An arginine-rich surface poses an awkward chemical problem. Its side chains are long, flexible and comfortable in water, so a binder that covers them has to make up for the water it displaces. The site here, on a MerR family transcriptional regulator from Actinomycetes, mixes arginines with histidines and a glycine-bearing loop.

Target sequence: MDPRLGIGDLAARCGVATHVLRHWEDVGLLSPAARVSGRRRYDESHVARVVMIQRGKAAGMSLEQLGRMFDASGVAERRAVLAEQHAKLDERIRAAQESKRLVDHALSCEAPDFVECPHFQRLVAELSVSSRTG

Starting minibinder, 85 residues: SREYEEMIAALTKQDLLLDAIANRAPEMSPEEVRALLDAVEAKLRGIQAFLEREGKEYFTPEEYHFFESWINILLDDIATAKAEL

Predicted complex (target, then binder):
């Protein structure tokens, strides 16, 4: 049996754009199985790796974290990567809860228009500064 | 950016054309296959020249490296395919 997928077939199979797969190849998260007739070919292990990358990204992991997870030599190393992500998720939850409380306050503000409320204007200013760093 | 999306589209097209050529090669003469590979190579060389000449104006170093690497992968695939004709 010769289950060699082309890049287009892998992309269609996994619901991922071709250029995304090429990027993952470039950064070392995905490697070709073999060359057949001058083309790089992929197999079911590559399908599984793409699924793992997709699920890790959905959990908020960076490509760097995923690389460390895949390259880890043992359980302790993998747990360290997961602990980092867990802490990042905790901070995002805390920040979202704080933002929600500020929006709740703005919605309960008795000003004629909440966009004129000093608390809301301060919130907008803080969020604008935070969100513009790249 | 617009240039980024255009580059993605152009390289994706050539990448998929190479798959189509490889899948249809058993139904074509070696001369026909070579002609199609030459056409894709010429397009890739044109894209490469654009990247080298103007790419740093439009792309971050990371984007530039990514496109350069993608082009080189496809050119290497073409060279390997031609050697097997």
């Amino acid at each position: 049996m010769d289950p060699r997928l082309g890049i287009g077939d892998l992309a269609a199979r996994c619901g991922v754009a071709t250029h995304v797969l090429r990027h993952w190849e470039d950064v070392g998260l995905l490697s070709p199985a073999a060359r057949v007739s001058g083309r790089r070919r992929y197999d079911e292990s590559h399908v599984a790796r793409v699924v793992m990358i997709q699920r890790g990204k959905a959990a908020g992991m960076s490509l760097e974290q995923l690389g460390r997870m895949f390259d880890a030599s043992g359980v302790a190393e993998r747990r360290a990567v997961l602990a980092e992500q867990h802490a990042k998720l905790d901070e995002r939850i805390r920040a979202a809860q704080e933002s929600k409380r500020l929006v709740d306050h703005a919605l309960s503000c008795e000003a004629p228009d909440f966009v004129e409320c000093p608390h809301f204007q301060r919130l907008v200013a803080e969020l604008s500064v935070s969100s513009r760093t790249g | 950016s617009r240039e980024y999306e255009e580059m993605i589209a152009a390289l994706t097209k050539q990448d998929l054309l190479l798959d189509a050529i490889a899948n249809r090669a058993p139904e074509m003469s070696p001369e026909e296959v070579r002609a199609l590979l030459d056409a894709v190579e010429a397009k890739l060389r044109g894209i490469q020249a654009f990247l080298e000449r103007e790419g740093k104006e439009y792309f971050t170093p990371e984007e530039y490296h990514f496109f350069e690497s993608w082009i080189n992968i496809l050119l290497d695939d073409i060279a390997t395919a031609k050697a097997e004709l």

Nothing here is measured in the lab: structures and effects on binding alike are a model's predictions.

The binder meets the site with helices 1 and 3. From helix 1, D15 forms salt bridges with target R22 and R39, and D19 also pairs with R39. From helix 3, D76 and D77 pair with target R35, and D77 with R39 as well. Binder I8, F66 and W70 cover the target helix carrying H19, R22 and H23. Each trial alters the best design so far, called the parent. Every arginine named below belongs to the target.

## Trial 1: L18A+A22M+T80V

What does it do to redistribute nonpolar bulk with L18A+A22M+T80V?

Prediction: The variant ranks lower than the parent. Binder A18 loses the leucine's contact with R39, while M22 settles against that arginine. V80 still touches target G38 but lacks the hydroxyl that bonded to R35. Elsewhere, binder D19 loses its salt bridge to R39 and E84 gains a hydrogen bond to target S37. The polar losses may outweigh the gains.

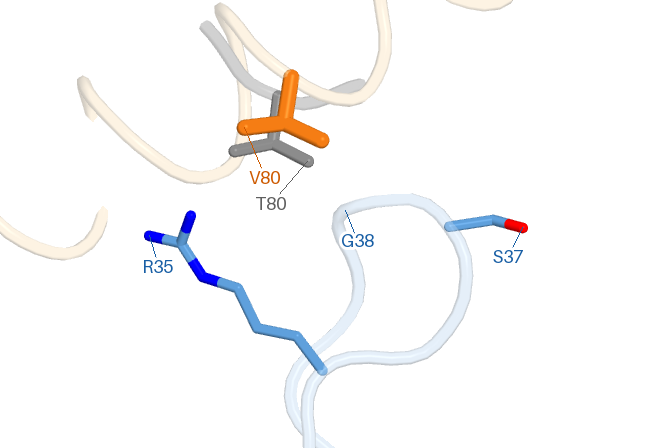
T80V beside target R35, S37 and G38, with the old side chain gray, the new one orange and target residues blue. Each close-up shows one of several predicted models, with close polar atoms joined by dashes; some don't hold up in repeat predictions, and the text doesn't count them.

## Trial 2: D19G+A22E+I73V

Can D19G+A22E+I73V move an acid along helix 1 while trimming helix 3?

Prediction: This design is predicted to bind far more weakly, and it cannot be placed reliably on the target. In the parent, D19 pairs with R39 and accepts a hydrogen bond from the backbone of target G8, while I73 leans on R40. Glycine removes that carboxylate and may loosen the helix, though the effects cannot be separated.

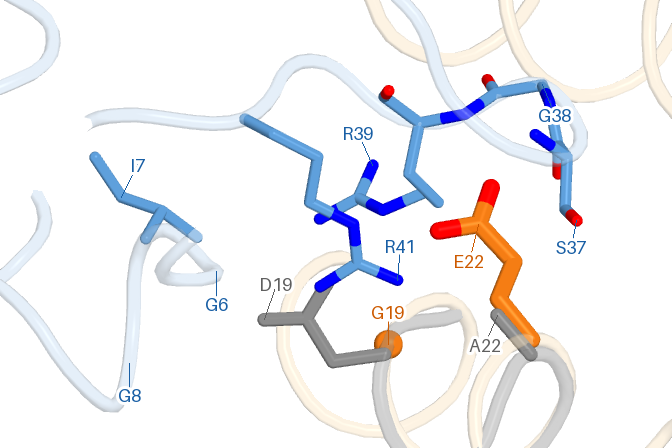
D19G and A22E, laid onto the parent's pose, near target G8, R39 and R41.

## Trial 3: D77Y

What follows when D77Y exchanges an acid for an aromatic ring?

Prediction: A large predicted loss, with the binding geometry left uncertain. Binder D77 lies against target G38 and R39 and forms salt bridges with R35 and R39. Tyrosine is neutral and much bigger, so lost charge and added bulk are both plausible causes.

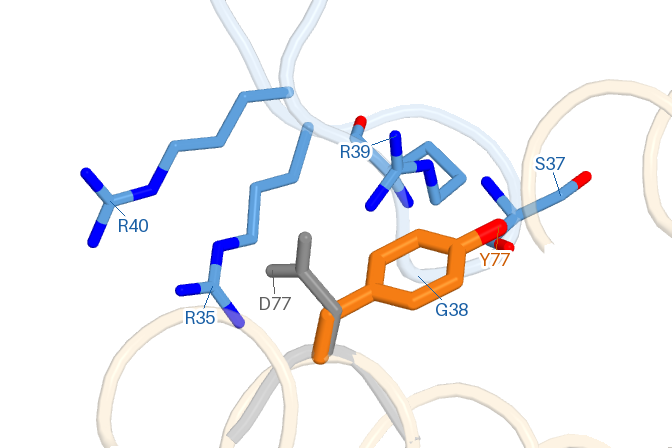
D77Y, superimposed on the parent's pose, with target R35, G38 and R39.

## Trial 4: D15E

Does it matter if D15E lengthens an acid by one methylene?

Prediction: The substitution is predicted to impair binding severely, and no dependable arrangement emerges. Binder D15 pairs with R22 and R39 and also has a backbone hydrogen bond with R39. Since the charge is unchanged, the trouble probably lies in how the longer side chain fits among this parent's residues.

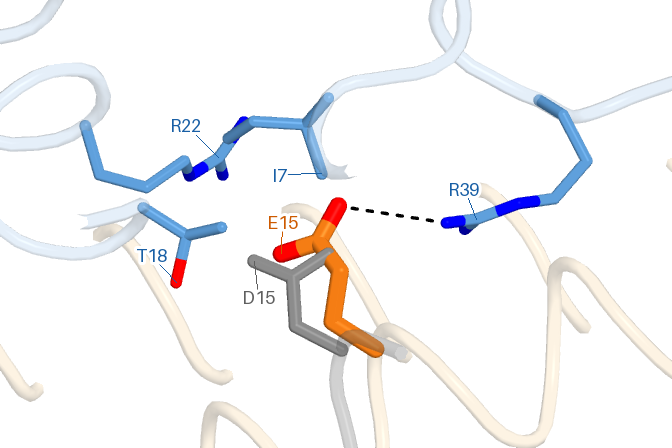
D15E among target I7, T18, R22 and R39.

## Trial 5: D15E+D77E+E84Q

How does the complex respond to D15E+D77E+E84Q, which lengthens two acids and neutralizes another?

Prediction: The combination is predicted to destabilize the complex greatly. Its new contacts are too uncertain to read. Binder D15 and D77 both hold R39 in the parent, and E84 rests against target S37. D15E alone is already very costly here, so little can be concluded about its companions.

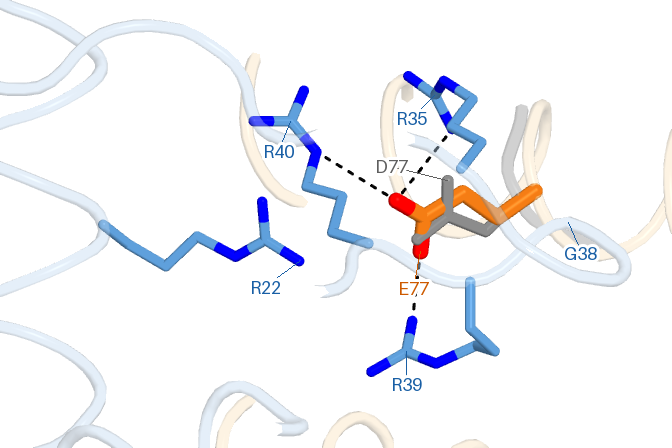
D77E with target R35, G38, R39 and R40.

## Trial 6: S69A+D76E+E84K

What comes of reworking the polar residues of helix 3 with S69A+D76E+E84K?

Prediction: The design ranks far lower and has no trustworthy placement. Alanine cannot make the hydrogen bond from binder S69 to target D26, D76E lengthens a partner of R35, and E84K reverses a charge beside target S37. Repulsion between lysine and the arginines may contribute, but that substitution is not tested alone.

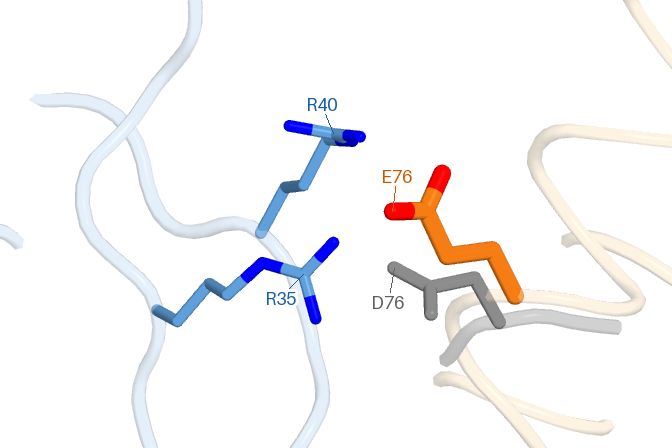
D76E next to target R35 and R40.

## Trial 7: D19T+L74A+E84A

Where does D19T+L74A+E84A, which removes two acids and shrinks a leucine, leave the design?

Prediction: It is predicted to bind more weakly, in an unresolved orientation. Threonine cannot replace the salt bridge from binder D19 to R39. The alanines shorten L74, which only grazes R22 and R39, and E84, which meets target S37. Reduced negative charge is one reasonable explanation.

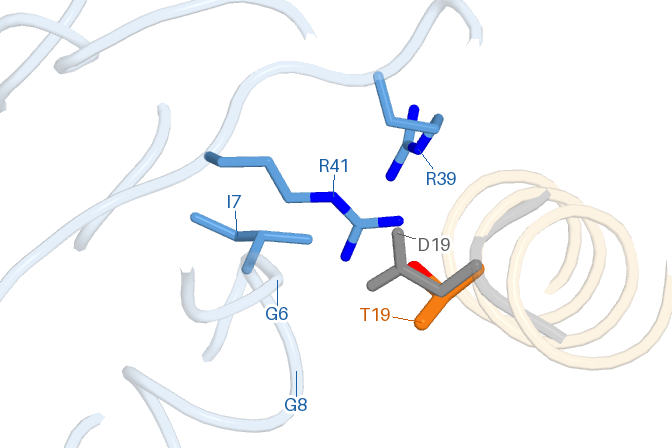
D19T, laid onto the parent's pose, near target G8, R39 and R41.

## Trial 8: I8V+L16V+L74F

What if I8V+L16V+L74F changes only the shapes of hydrophobic side chains?

Prediction: The result is a predicted loss, without a reliable picture of the complex. Binder I8 touches target H19, L16 skims target G8 and T18, and L74 sits just within reach of R22 and R39. These modest contacts do not explain the outcome.

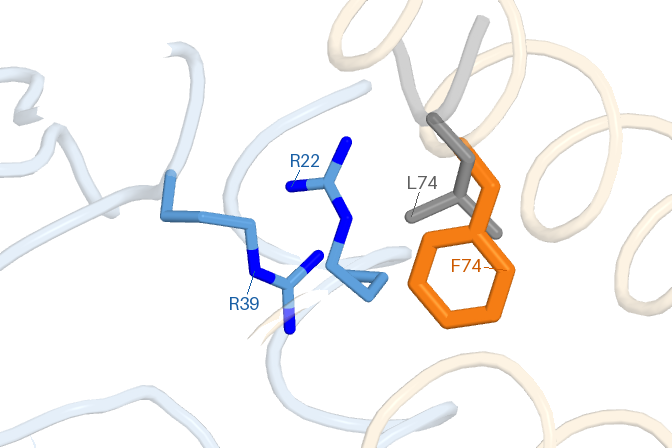
L74F beside target R22 and R39.

## Trial 9: I73E

What happens when I73E puts a charge in place of a hydrocarbon?

Prediction: The variant is predicted to bind more tightly and becomes the parent. Isoleucine simply rests against R40, whereas glutamate forms salt bridges with R22, R35 and R40. A position ringed by positive charge appears better served by a carboxylate.

The surrounding contacts shift too. Binder D76 and D77 give up their salt bridges to R35, and S69 its hydrogen bond to target D26. Binder N23 gains a hydrogen bond to R41, and E84 gains one to target S37.

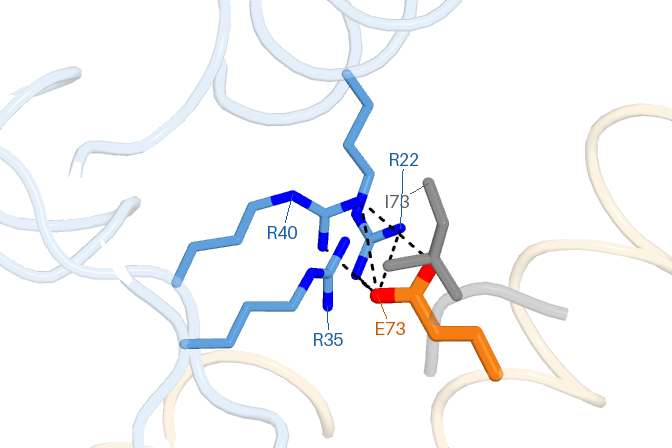
I73E among target R22, R35 and R40.

## Trial 10: L74E

How does a similar exchange, L74E, fare one residue along?

Prediction: Predicted binding is essentially unchanged, and the parent keeps L74. Glutamate turns the leucine's marginal contacts with R22 and R39 into salt bridges. Both arginines already have acidic partners, so the added attraction may be offset by the cost of dehydrating and crowding carboxylates.

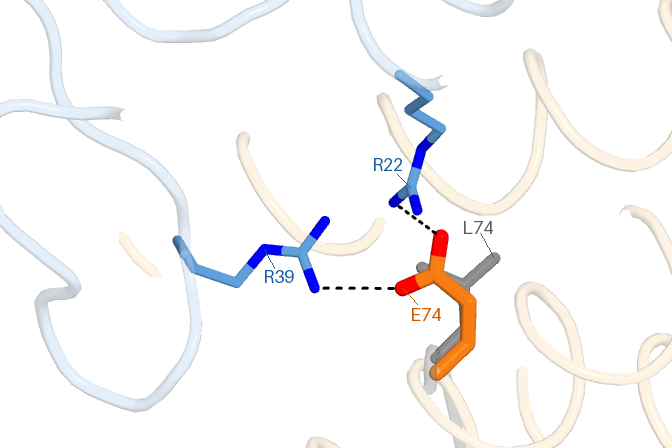
L74E with target R22 and R39.

## Trial 11: D77Y

With binder E73 in place, what does D77Y do?

Prediction: It is predicted to impair binding. The tyrosine lies along target S37, G38 and R39, but the salt bridge to R39 is gone. Binder L18 also loses contact with R39, and E84 its hydrogen bond to target S37. Covering more of the loop apparently does not repay the lost charge pairing.

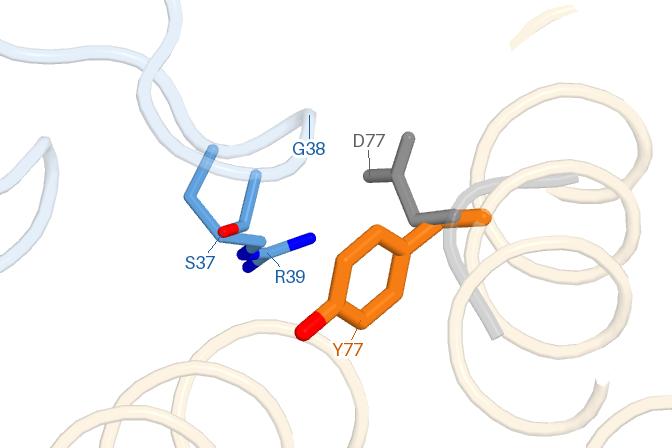
D77Y alongside target S37, G38 and R39.

## Trial 12: I8V

Does the interface notice when I8V removes one carbon?

Prediction: The variant ranks about level with the parent and is not carried forward. Valine sits against target H19 just as isoleucine does, suggesting that either branched side chain is enough for this contact.

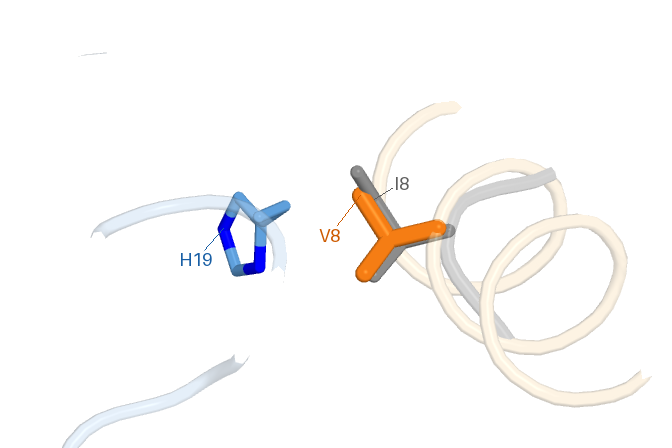
I8V next to target H19.

## Trial 13: D15E

How does D15E behave in a parent that carries E73?

Prediction: It is again predicted to bind far more weakly, with no well-defined docking. Binder D15 has the same links to R22 and R39 as in the starting design. Adding E73 evidently does not, by itself, create surroundings that suit the longer acid.

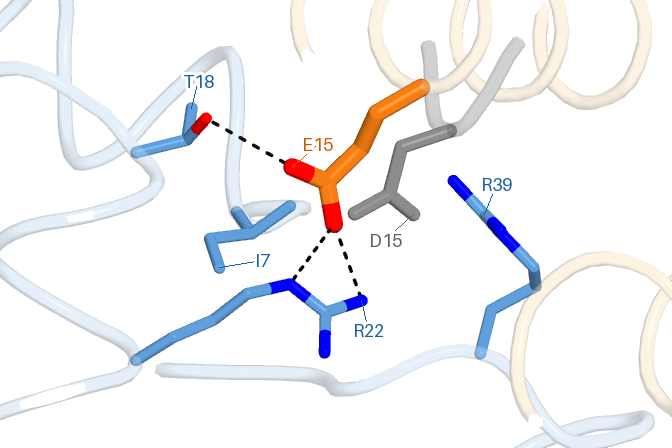
D15E with target I7, T18, R22 and R39.

## Trial 14: I8K+L16P+D19N

What is the effect of I8K+L16P+D19N, all within helix 1?

Prediction: A large predicted loss, and the binder's position becomes uncertain. Lysine brings positive charge to the contact with target H19, and asparagine removes the charge that binder D19 offers R39. L16 hardly meets target G8, but proline there could distort the helix. Any of these might contribute.

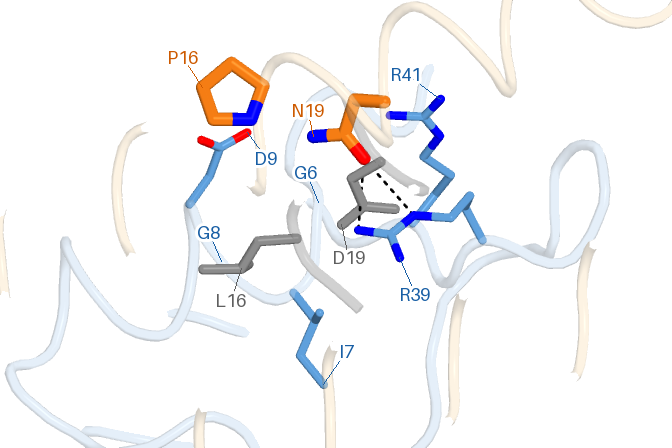
D19N and L16P near target I7, G8, R39 and R41.

## Trial 15: D19M

Can D19M put a flexible, nonpolar side chain to use beside R39?

Prediction: The substitution is predicted to destabilize the complex sharply. The methionine's contacts cannot be assigned with confidence, but it cannot reproduce the aspartate's salt bridge to R39. As a lone substitution, this is the clearest sign that the acid matters, consistent with the losses in variants carrying glycine, threonine or asparagine here.

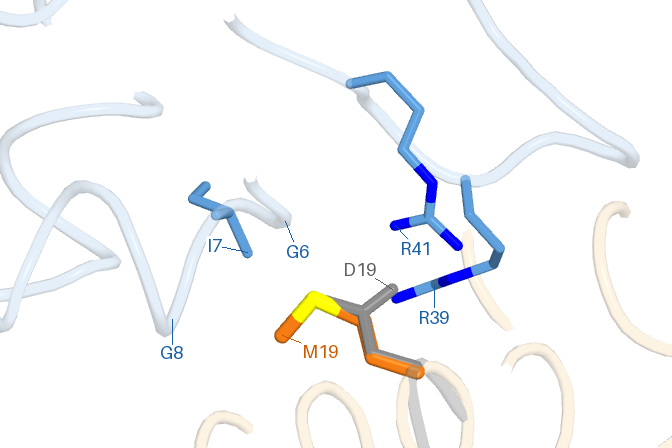
D19M, superimposed on the parent's pose, beside target G8, R39 and R41.

## Trial 16: A22L

What does the extra bulk of A22L bring?

Prediction: There is no appreciable change in predicted binding, so the parent stays. Alanine scarcely reaches R39 and R41. Leucine makes fuller contact with R39, and binder D77 also settles against that arginine. More nonpolar contact here seems to add little.

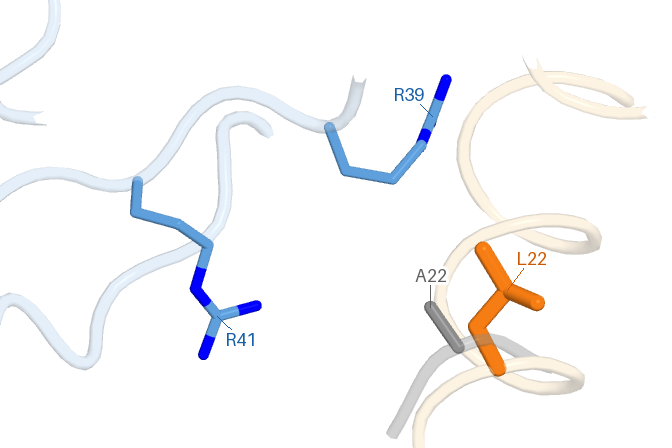
A22L near target R39 and R41.

## Trial 17: D15E+N23S+L74E

What happens when D15E+N23S+L74E changes both helices together?

Prediction: The combination is predicted to improve binding and becomes the parent. Binder E15 keeps the salt bridge to R22 and the backbone hydrogen bond with R39, but no longer pairs with the charge of R39. It now touches target I7 and hydrogen-bonds to target T18, while binder E74 bridges R22 and R39. Binder S23 drops the hydrogen bond to R41, and E84 loses its bond to target S37.

In the same parent, D15E alone is a large predicted loss and L74E alone is neutral. Perhaps E74 takes over the pairing with R39, freeing E15 to reach toward target T18. N23S is never tested alone, so its share is unknown and the credit belongs to the set.

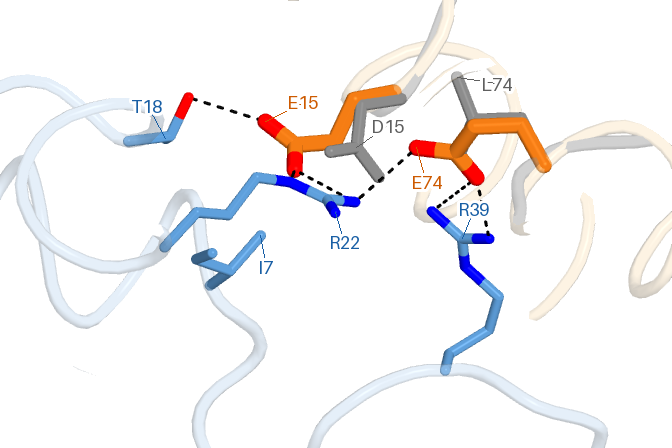
D15E and L74E among target I7, T18, R22 and R39.

## Trial 18: I8L+E27S+E73N

How does I8L+E27S+E73N, with two acids made neutral, compare with the new parent?

Prediction: It ranks lower. Binder L8 preserves the contact with target H19, and position 27 has no lasting target contact before or after. N73 only brushes R22 and R40, giving up the salt bridges to them and to R35. That seems the likeliest cause, although binder E84 regains its hydrogen bond to target S37.

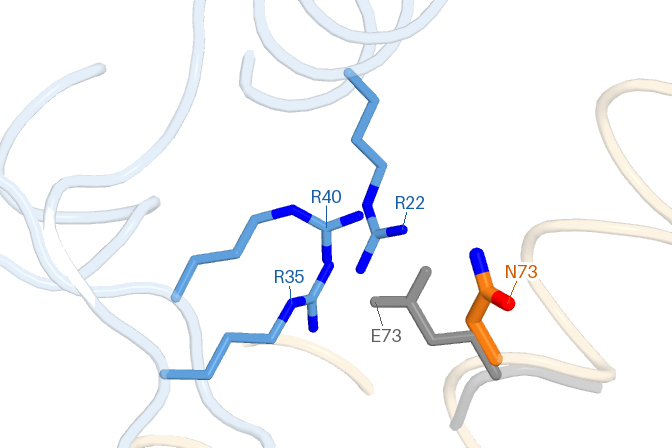
E73N with target R22, R35 and R40.

## Trial 19: S23N+E73L+L85I

What does S23N+E73L+L85I do by restoring an asparagine and making position 73 nonpolar?

Prediction: The variant is predicted to bind far more weakly. Binder N23 makes only glancing contact with R41, and position 85 remains without a steady partner. L73 loses the glutamate's salt bridges and hardly reaches R22 and R40. The other substitutions may contribute, but the pattern again points to the charge at 73.

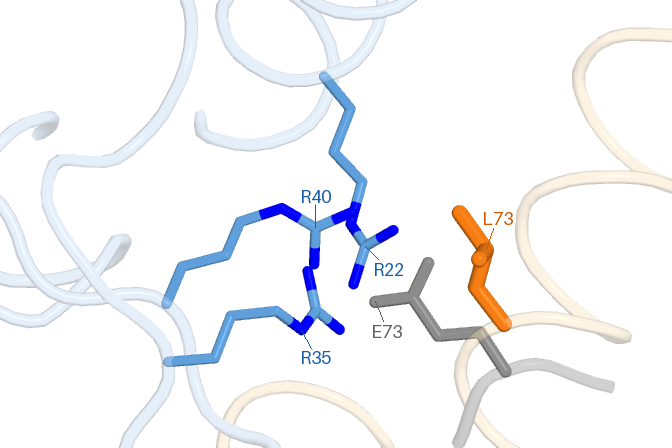
E73L beside target R22, R35 and R40.

## What this target wants

The best design comes from trial 17. It carries D15E+N23S+I73E+L74E, ranks far higher than the starting design and has a confidently modelled interface.

Final sequence: SREYEEMIAALTKQELLLDAIASRAPEMSPEEVRALLDAVEAKLRGIQAFLEREGKEYFTPEEYHFFESWINEELDDIATAKAEL

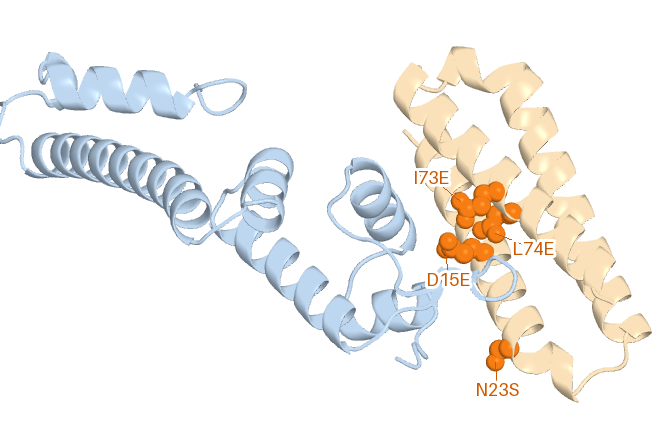
The whole final complex, with the target pale blue, the binder pale orange and side chains that differ from the start as orange spheres.

The predictions favor a network of carboxylates fitted to the target's arginines. Glutamate at binder position 73 reaches R22, R35 and R40, and I73E is the only substitution that gives a predicted gain alone. Aspartates at 19 and 77 pair with R39. Position 15 supplies an acid to R22, with a preferred length that depends on context: aspartate in the earlier parents, glutamate only in company with S23 and with E74, which bridges R22 and R39.

Nonpolar contacts border this network. Isoleucine or valine at binder position 8 meets target H19, the rings of F66 and W70 cover target H19 and R22, and binder L18 lies against R39. The aromatic residues are never varied, so their importance is inferred from the structure alone.

The predictions argue against replacing the acids at 19, 73 or 77 with neutral side chains, and against lengthening D15 by itself. Extra bulk at 22, or an acid at 74 alone, adds contacts without a predicted gain. What they favor is negative charge placed within reach of the arginines, with each acid's length suited to its neighbors.